# Designing a minibinder against PanM

How can a small protein grip a surface that is both charged and greasy? On PanM, the aspartate 1-decarboxylase autocleavage activator from Neiella, the site in question mixes arginines and lysines with aromatic and aliphatic side chains. Covering nonpolar surface is usually favorable, but burying a charge without a partner is costly, and a binder must reconcile the two.

Target sequence: MRLSVQPLQQITPALCQDLAKLPLPEGVDDIESWLQEQQSDVWLATFNAKYIGLLLLSSRQQQLHIDWLVVREATRRRGVGRYLLEQAIAAYPDKETVVAGKDGAIPQLQQYGFLTALGFSDQGHGRWLKAW

Starting 68-residue binder: HKLTEDELHDLIVELAFDKVAVEQGYPGKDEMPEPGQTEPEFAAVDERINRHYDELKDEVEAAHEAAQ

Backbone model:
Amino acid sequence: MRLSVQPLQQITPALCQDLAKLPLPEGVDDIESWLQEQQSDVWLATFNAKYIGLLLLSSRQQQLHIDWLVVREATRRRGVGRYLLEQAIAAYPDKETVVAGKDGAIPQLQQYGFLTALGFSDQGHGRWLKAW
Amino acid sequence: HKLTEDELHDLIVELAFDKVAVEQGYPGKDEMPEPGQTEPEFAAVDERINRHYDELKDEVEAAHEAAQ
């Protein structure tokens, strides 16, 4: 399979160029600096040597938080967002749940059906929870 | 208008995905349920998209060059 998921290992010009084509959080001007300053774990999806997906995860106790999850427009609805999340959470065997919602944004992929398709349950107040 | 290499890649991906959707009985990729409810199902759809990508790549690039 040409699609792969890996944590950020090296900040390169190619990575920054590809990330510039994704919807990033408001206020991101210099992608290299933004990645160097990240407090969240950075996870990347690649296809044909192009970075097509970005996931930011932060850890709190036994819970992961999605701080950002985006997939390149051309690859939306292929299941890339699901694959990226599922591969990334497998690296955290001590975690039991992941939340998305109020403090995180998942622009085009967070629309009404996306979180349900990924196995999240609506907890109310804009919070969505996935357990495994 | 000349498309960048990146824009051509995205166009070919979208065309390949539409072909898979039509093969599965949908009008296009926007009407197909998101694949990947399980890893085997996701991998099967991804493999089909990749095959159509490879088949379409030369044709789409040639058509783009001819339109310059």

All structures and binding outcomes here come from computation, not measurement. Each step edits the working design, the best so far, and is compared with it.

## Step 1: Asn50Gln

This edit lengthens an amide in the binder's second helix. The starting design cannot be placed reliably on the target, so Asn50 has no known partners. Predicted binding is essentially unchanged. The variant cannot be placed either, and the starting sequence stays.

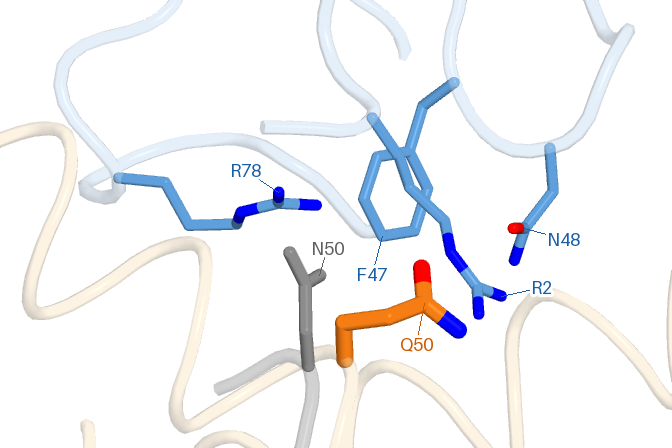
Asn50Gln near target Arg2, Phe47, Asn48 and Arg78, with the old side chain gray, the new one orange and target residues blue. Here and below, any dashes link polar atoms that lie close in one sampled model; a bond that most other predictions lack is treated as absent in the text.

## Step 2: His9Trp and His52Asn

Two histidines change, one in each binder helix, neither with established contacts. The pair is predicted to improve binding and becomes the working design.

A defined complex emerges, with Trp9 against target Phe47, Asn48, Lys50, Ile52, Arg72 and Thr75, while Asn52 has no consistent partner. The broad indole ring plausibly anchors the first helix, although the two edits are not separated.

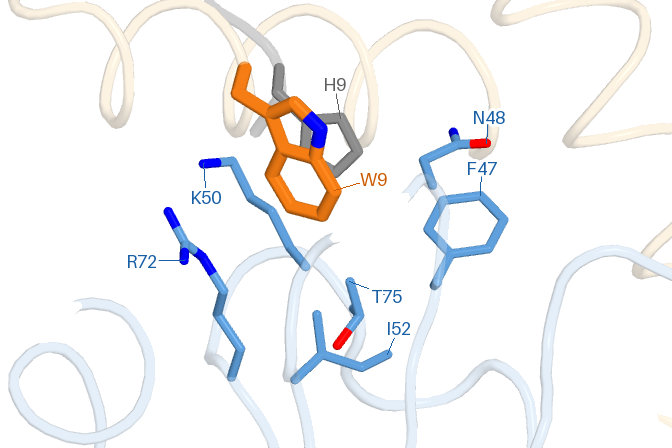
His9Trp with target Phe47, Asn48, Lys50, Ile52, Arg72 and Thr75.

## Step 3: Phe42Trp

Phe42, in the second helix, touches target Met1, Leu3, Gly79 and Tyr83. Tryptophan here is expected to help, and we carry it forward.

The binder repositions, setting Trp42 among target Leu3, Phe47, Ile52, Thr75, Arg78 and Val80, with a hydrogen bond to the Arg78 backbone. Indole probably suits this hollow because it combines a large nonpolar face with an NH donor that phenylalanine lacks.

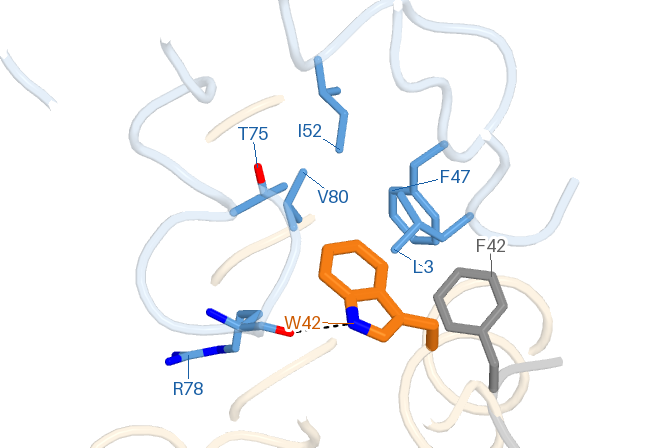
Phe42Trp, with the old binder overlaid on the new pose, beside target Leu3, Phe47, Ile52, Thr75, Arg78 and Val80.

## Step 4: Trp9Tyr

Trp9 now rests on target Phe47, Lys50, Ile52 and Arg72. The predicted effect of tyrosine is strongly negative, so Trp9 stays.

Tyr9 keeps most of these neighbors and hydrogen-bonds to the Phe47 backbone. However, the binder moves, and its Trp42 loses target Phe47, Ile52 and Thr75. The new bond may come at the price of a poorer fit elsewhere.

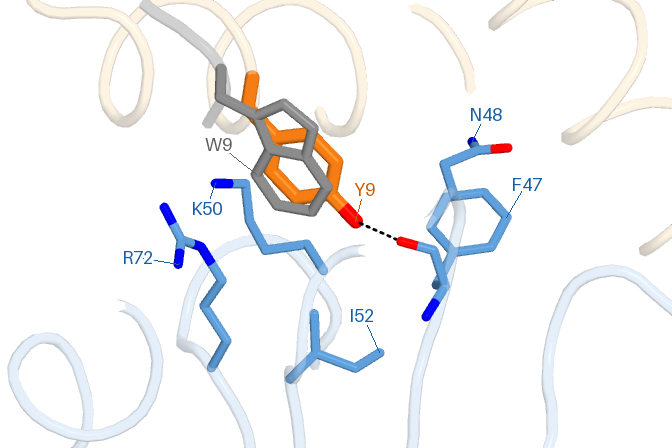
Trp9Tyr with target Phe47, Asn48, Lys50, Ile52 and Arg72.

## Step 5: Glu14Arg

Glu14, in the first helix, lies against target Ala74. Reversing its charge is predicted to impair binding, and the edit is dropped.

Arg14 forms a salt bridge with target Glu73, but the binder shifts and its Trp42 leaves target Leu3. One ion pair may not repay adding positive charge near such a basic surface.

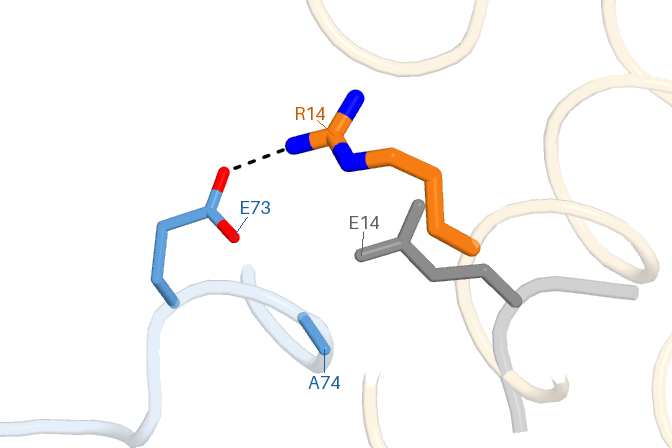
Glu14Arg with target Glu73 and Ala74.

## Step 6: Glu14Arg and Trp42His

The same charge reversal beside target Ala74 is paired with a smaller ring in the hollow around target Leu3 and Val80. This combination is expected to hurt badly and is discarded.

No reliable complex remains. Since Glu14Arg alone costs less, histidine likely adds damage by being too small and polar for the hollow.

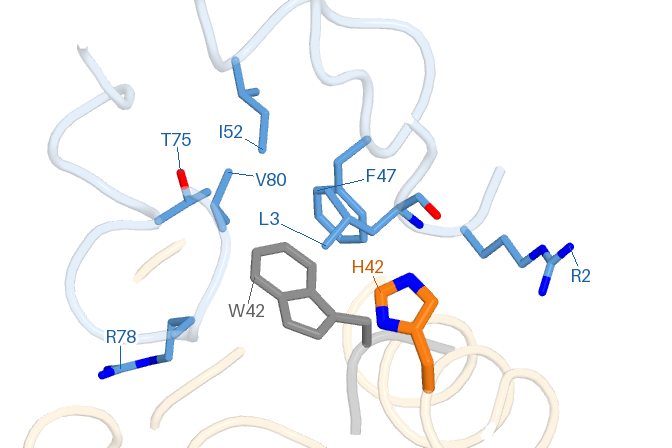
Trp42His, with the variant overlaid on the earlier pose, beside target Arg2, Leu3, Phe47, Ile52, Thr75, Arg78 and Val80.

## Step 7: Glu14Arg and Pro33Met

Here the edit beside target Ala74 accompanies one at Pro33, a binder loop residue without a regular target partner. The predicted effect is sharply negative, and neither is kept.

Arg14 again pairs with target Glu73, Met33 finds no lasting contact, and the displaced binder's Lys29 and Pro35 leave target Arg78. The contacts do not clearly explain why this fares worse than Glu14Arg alone.

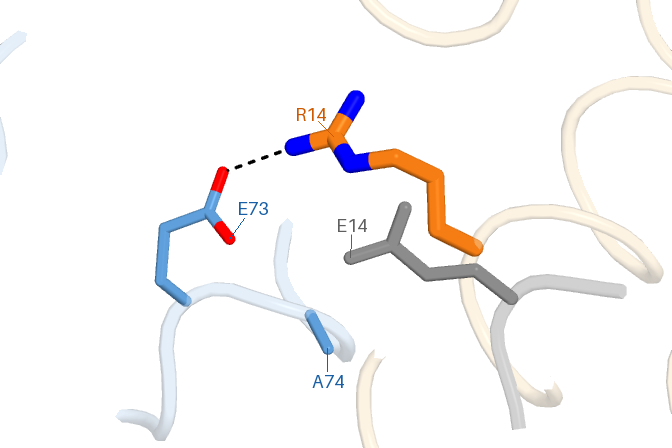
Glu14Arg with target Glu73 and Ala74.

## Step 8: Asp6Leu and Trp42Arg

Asp6, in the first helix, forms salt bridges with target Lys21 and Arg72, while Trp42 fills the hollow. Replacing both is predicted to impair binding severely, so both stay.

The binder no longer docks convincingly. Leucine removes a complementary charge and arginine puts a charge among nonpolar groups; either could be responsible.

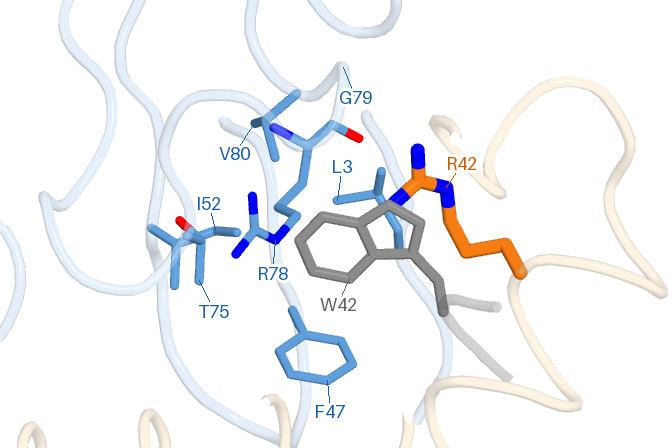
Trp42Arg, with the variant overlaid on the earlier pose, beside target Leu3, Phe47, Ile52, Thr75, Arg78, Gly79 and Val80.

## Step 9: Pro35Asp

Pro35, early in the second helix, touches target Arg78. Aspartate is expected to make little difference, and proline remains.

Asp35 only grazes target Arg82. An acid probably gains little from nearby arginines unless it can pair closely with one.

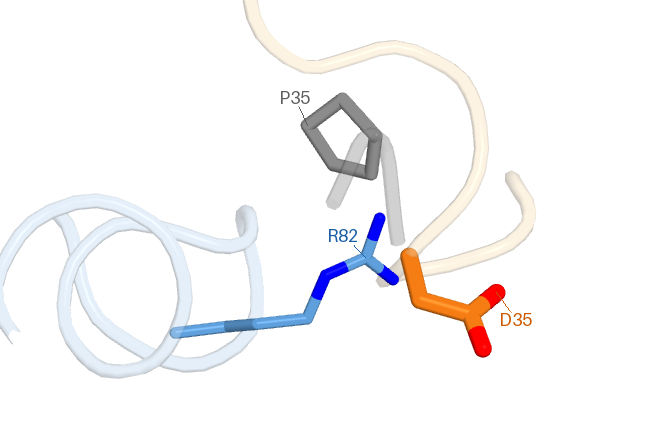
Pro35Asp, with the old binder overlaid on the new pose, beside target Arg82.

## Step 10: Val45Phe

Val45, in the second helix, meets target Phe47. Enlarging it is expected to hurt, so valine is retained.

Phe45 lies against target Arg78 instead, and as the binder resettles, its Trp42 loses target Phe47. The ring may be too bulky for this spot.

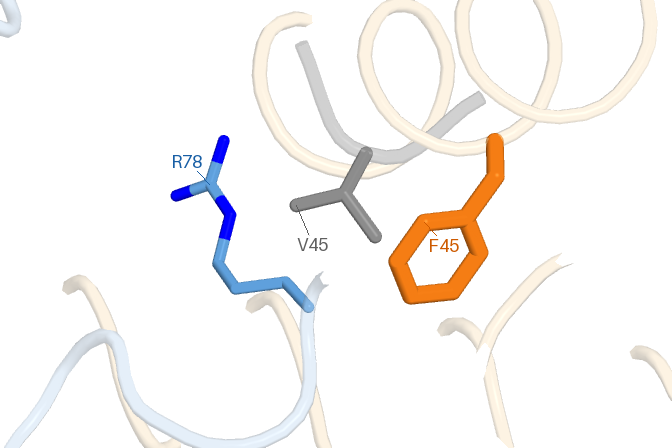
Val45Phe, with the old binder overlaid on the new pose, beside target Arg78.

## Step 11: Asp46Ile

Asp46, also in the second helix, touches target Met1 and Phe47 and hydrogen-bonds to Asn48 and the Met1 backbone. Isoleucine has a strongly negative predicted effect and is rejected.

The binder's placement becomes uncertain. A hydrocarbon cannot make those hydrogen bonds, which probably help position the helix.

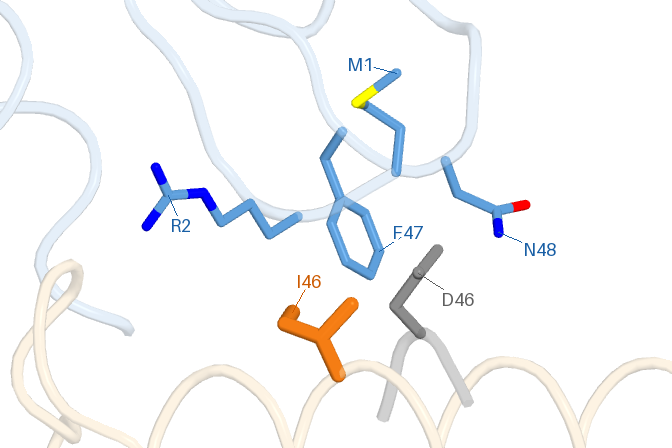
Asp46Ile, with the variant overlaid on the earlier pose, beside target Met1, Arg2, Phe47 and Asn48.

## Step 12: Lys29Leu and Asn50Gly

Lys29, in the binder's loop, touches target Arg78 despite their like charges, and Asn50 hydrogen-bonds to target Asn48. Together the edits are predicted to impair binding greatly, and we drop them.

Leu29 still meets Arg78, but Gly50 loses its contact, and binder Asp46 and Ile49 also let go of Asn48. Glycine may loosen the helix, outweighing any relief of repulsion, but neither edit is tested alone.

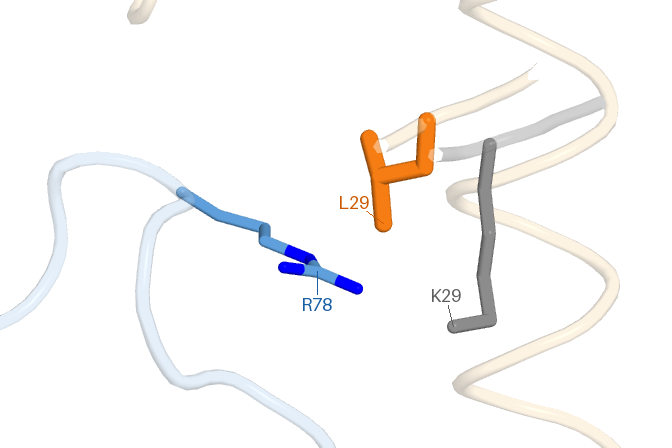
Lys29Leu with target Arg78.

## Step 13: Asp6Gln

This time only Asp6, the partner of target Lys21 and Arg72, changes. Glutamine is expected to hurt severely, so aspartate stays.

No dependable binding arrangement is found. Glutamine is polar but neutral, which suggests that the negative charge matters.

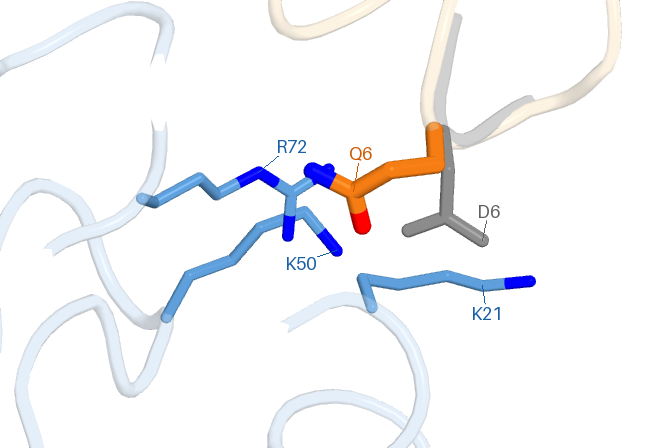
Asp6Gln, with the variant overlaid on the earlier pose, beside target Lys21, Lys50 and Arg72.

## Step 14: Trp9Phe

Phenylalanine replaces the indole lying on target Phe47, Lys50, Ile52 and Arg72. The predicted effect is negative, though less so than for tyrosine, and Trp9 is kept.

Phe9 has the same neighbors, yet the binder slides and its Trp42 loses target Phe47. Both smaller rings disturb Trp42, so the full indole may be needed to seat the two helices together.

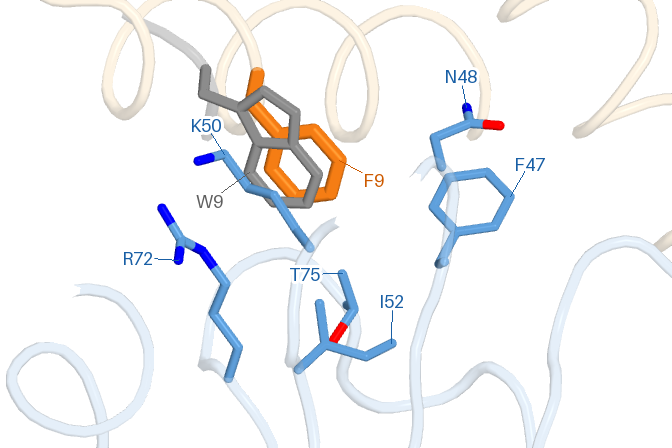
Trp9Phe with target Phe47, Asn48, Lys50, Ile52, Arg72 and Thr75.

## Step 15: Asp6Trp

A large aromatic replaces the acid that bridges target Lys21 and Arg72. It is predicted to impair binding markedly and is set aside.

Trp6 leans on Lys21, but the salt bridges are gone, and binder Trp9 and Trp42 lose target Phe47 and Ile52, respectively. Bulk apparently cannot substitute for charge here.

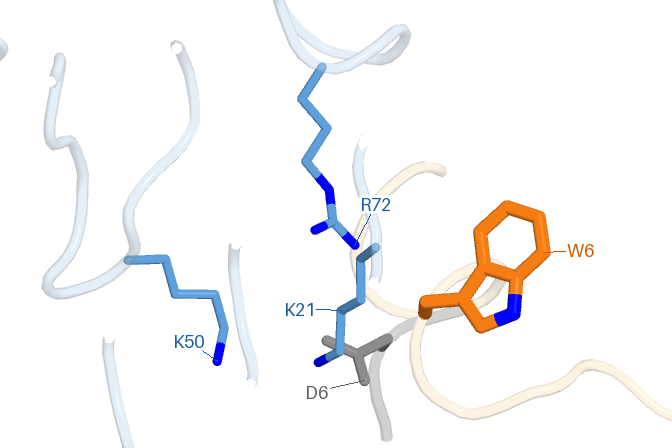
Asp6Trp with target Lys21, Lys50 and Arg72.

## Step 16: Pro33Met and Glu41Phe

Neither Pro33 in the loop nor Glu41 in the second helix consistently touches the target. Changing both is expected to help, and this becomes the working design.

Met33 reaches target Arg78 and binder Thr38 gains target Gly79 and Tyr83, while Phe41 has no regular partner. Methionine may cover the hydrocarbon stretch of the arginine, but it also appeared in the unfavorable step 7, and the credit cannot be divided.

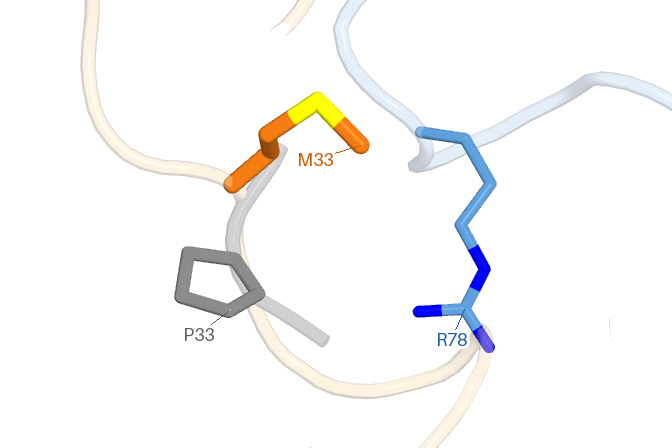
Pro33Met, with the old binder overlaid on the new pose, beside target Arg78.

## Step 17: Tyr26Phe

This edit removes a hydroxyl from a loop residue with no persistent target contact. The predicted effect is positive, and we adopt it.

Phe26 makes no such contact either, but binder Trp9 and Phe17 gain target Thr75, and binder Lys29 meets target Arg77. The benefit is presumably indirect, perhaps through how the loop folds.

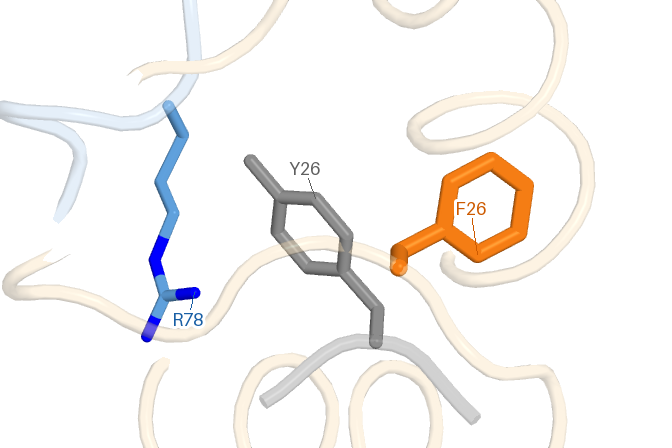
Tyr26Phe with target Arg78.

## Step 18: Phe41Val

In the current working design, Phe41 lies against target Arg78. Valine is predicted to impair binding, so the ring stays.

Val41 loses that contact, and binder Phe17 and Trp42 part from target Thr75 and Ile52, respectively. Valine is probably too short to cover the arginine.

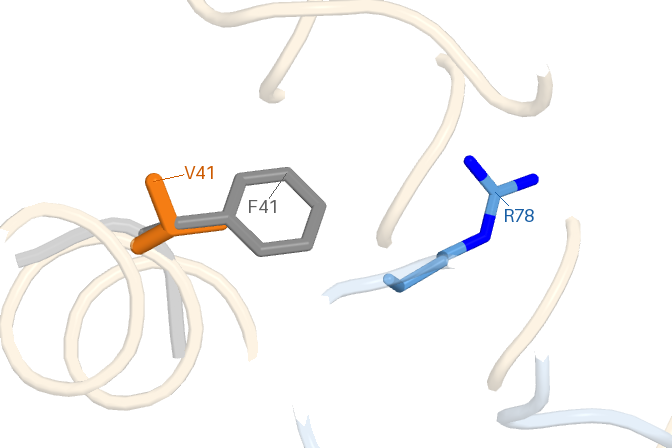
Phe41Val with target Arg78.

## The final design

The best design is that of step 17, carrying His9Trp, Tyr26Phe, Pro33Met, Glu41Phe, Phe42Trp and His52Asn. It has a confidently modelled interface and far better predicted binding than the start.

Final sequence: HKLTEDELWDLIVELAFDKVAVEQGFPGKDEMMEPGQTEPFWAAVDERINRNYDELKDEVEAAHEAAQ

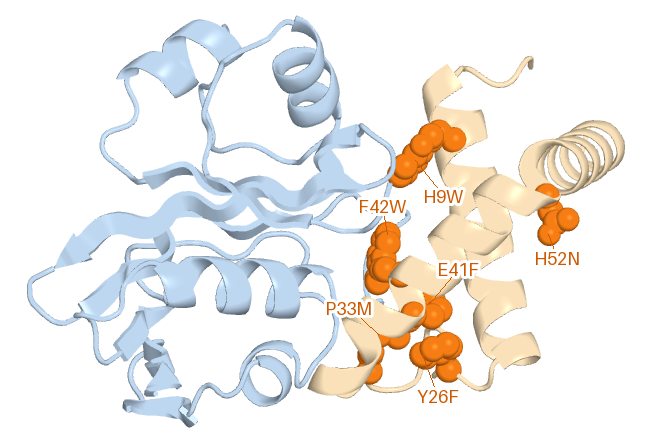
The final complex, with the target pale blue, the binder pale orange and side chains that differ from the start as orange spheres.

## What PanM wants from a binder

The predictions favor tryptophans at binder positions 9 and 42, flanking target Phe47 and Ile52, with Trp42 also hydrogen-bonding to the target's Arg78 backbone. A compact Val45 fits beside them, and Phe41 and Met33 cover Arg78, with firmer evidence for Phe41.

Around this core, the models favor well-placed acids. Binder Asp6 pairs with target Lys21, Lys50 and Arg72, and binder Asp46 hydrogen-bonds to the target's Met1 backbone. Binder Asp10, Asp18 and Asp30 bridge to target Arg72, Arg78 and Arg77, respectively, though they are untested.

The predictions argue against smaller rings at binder positions 9 and 42, neutral replacements for Asp6 or Asp46, arginine at 14, and extra bulk at 45. They favor a new contact only when the rest of the interface can stay well seated.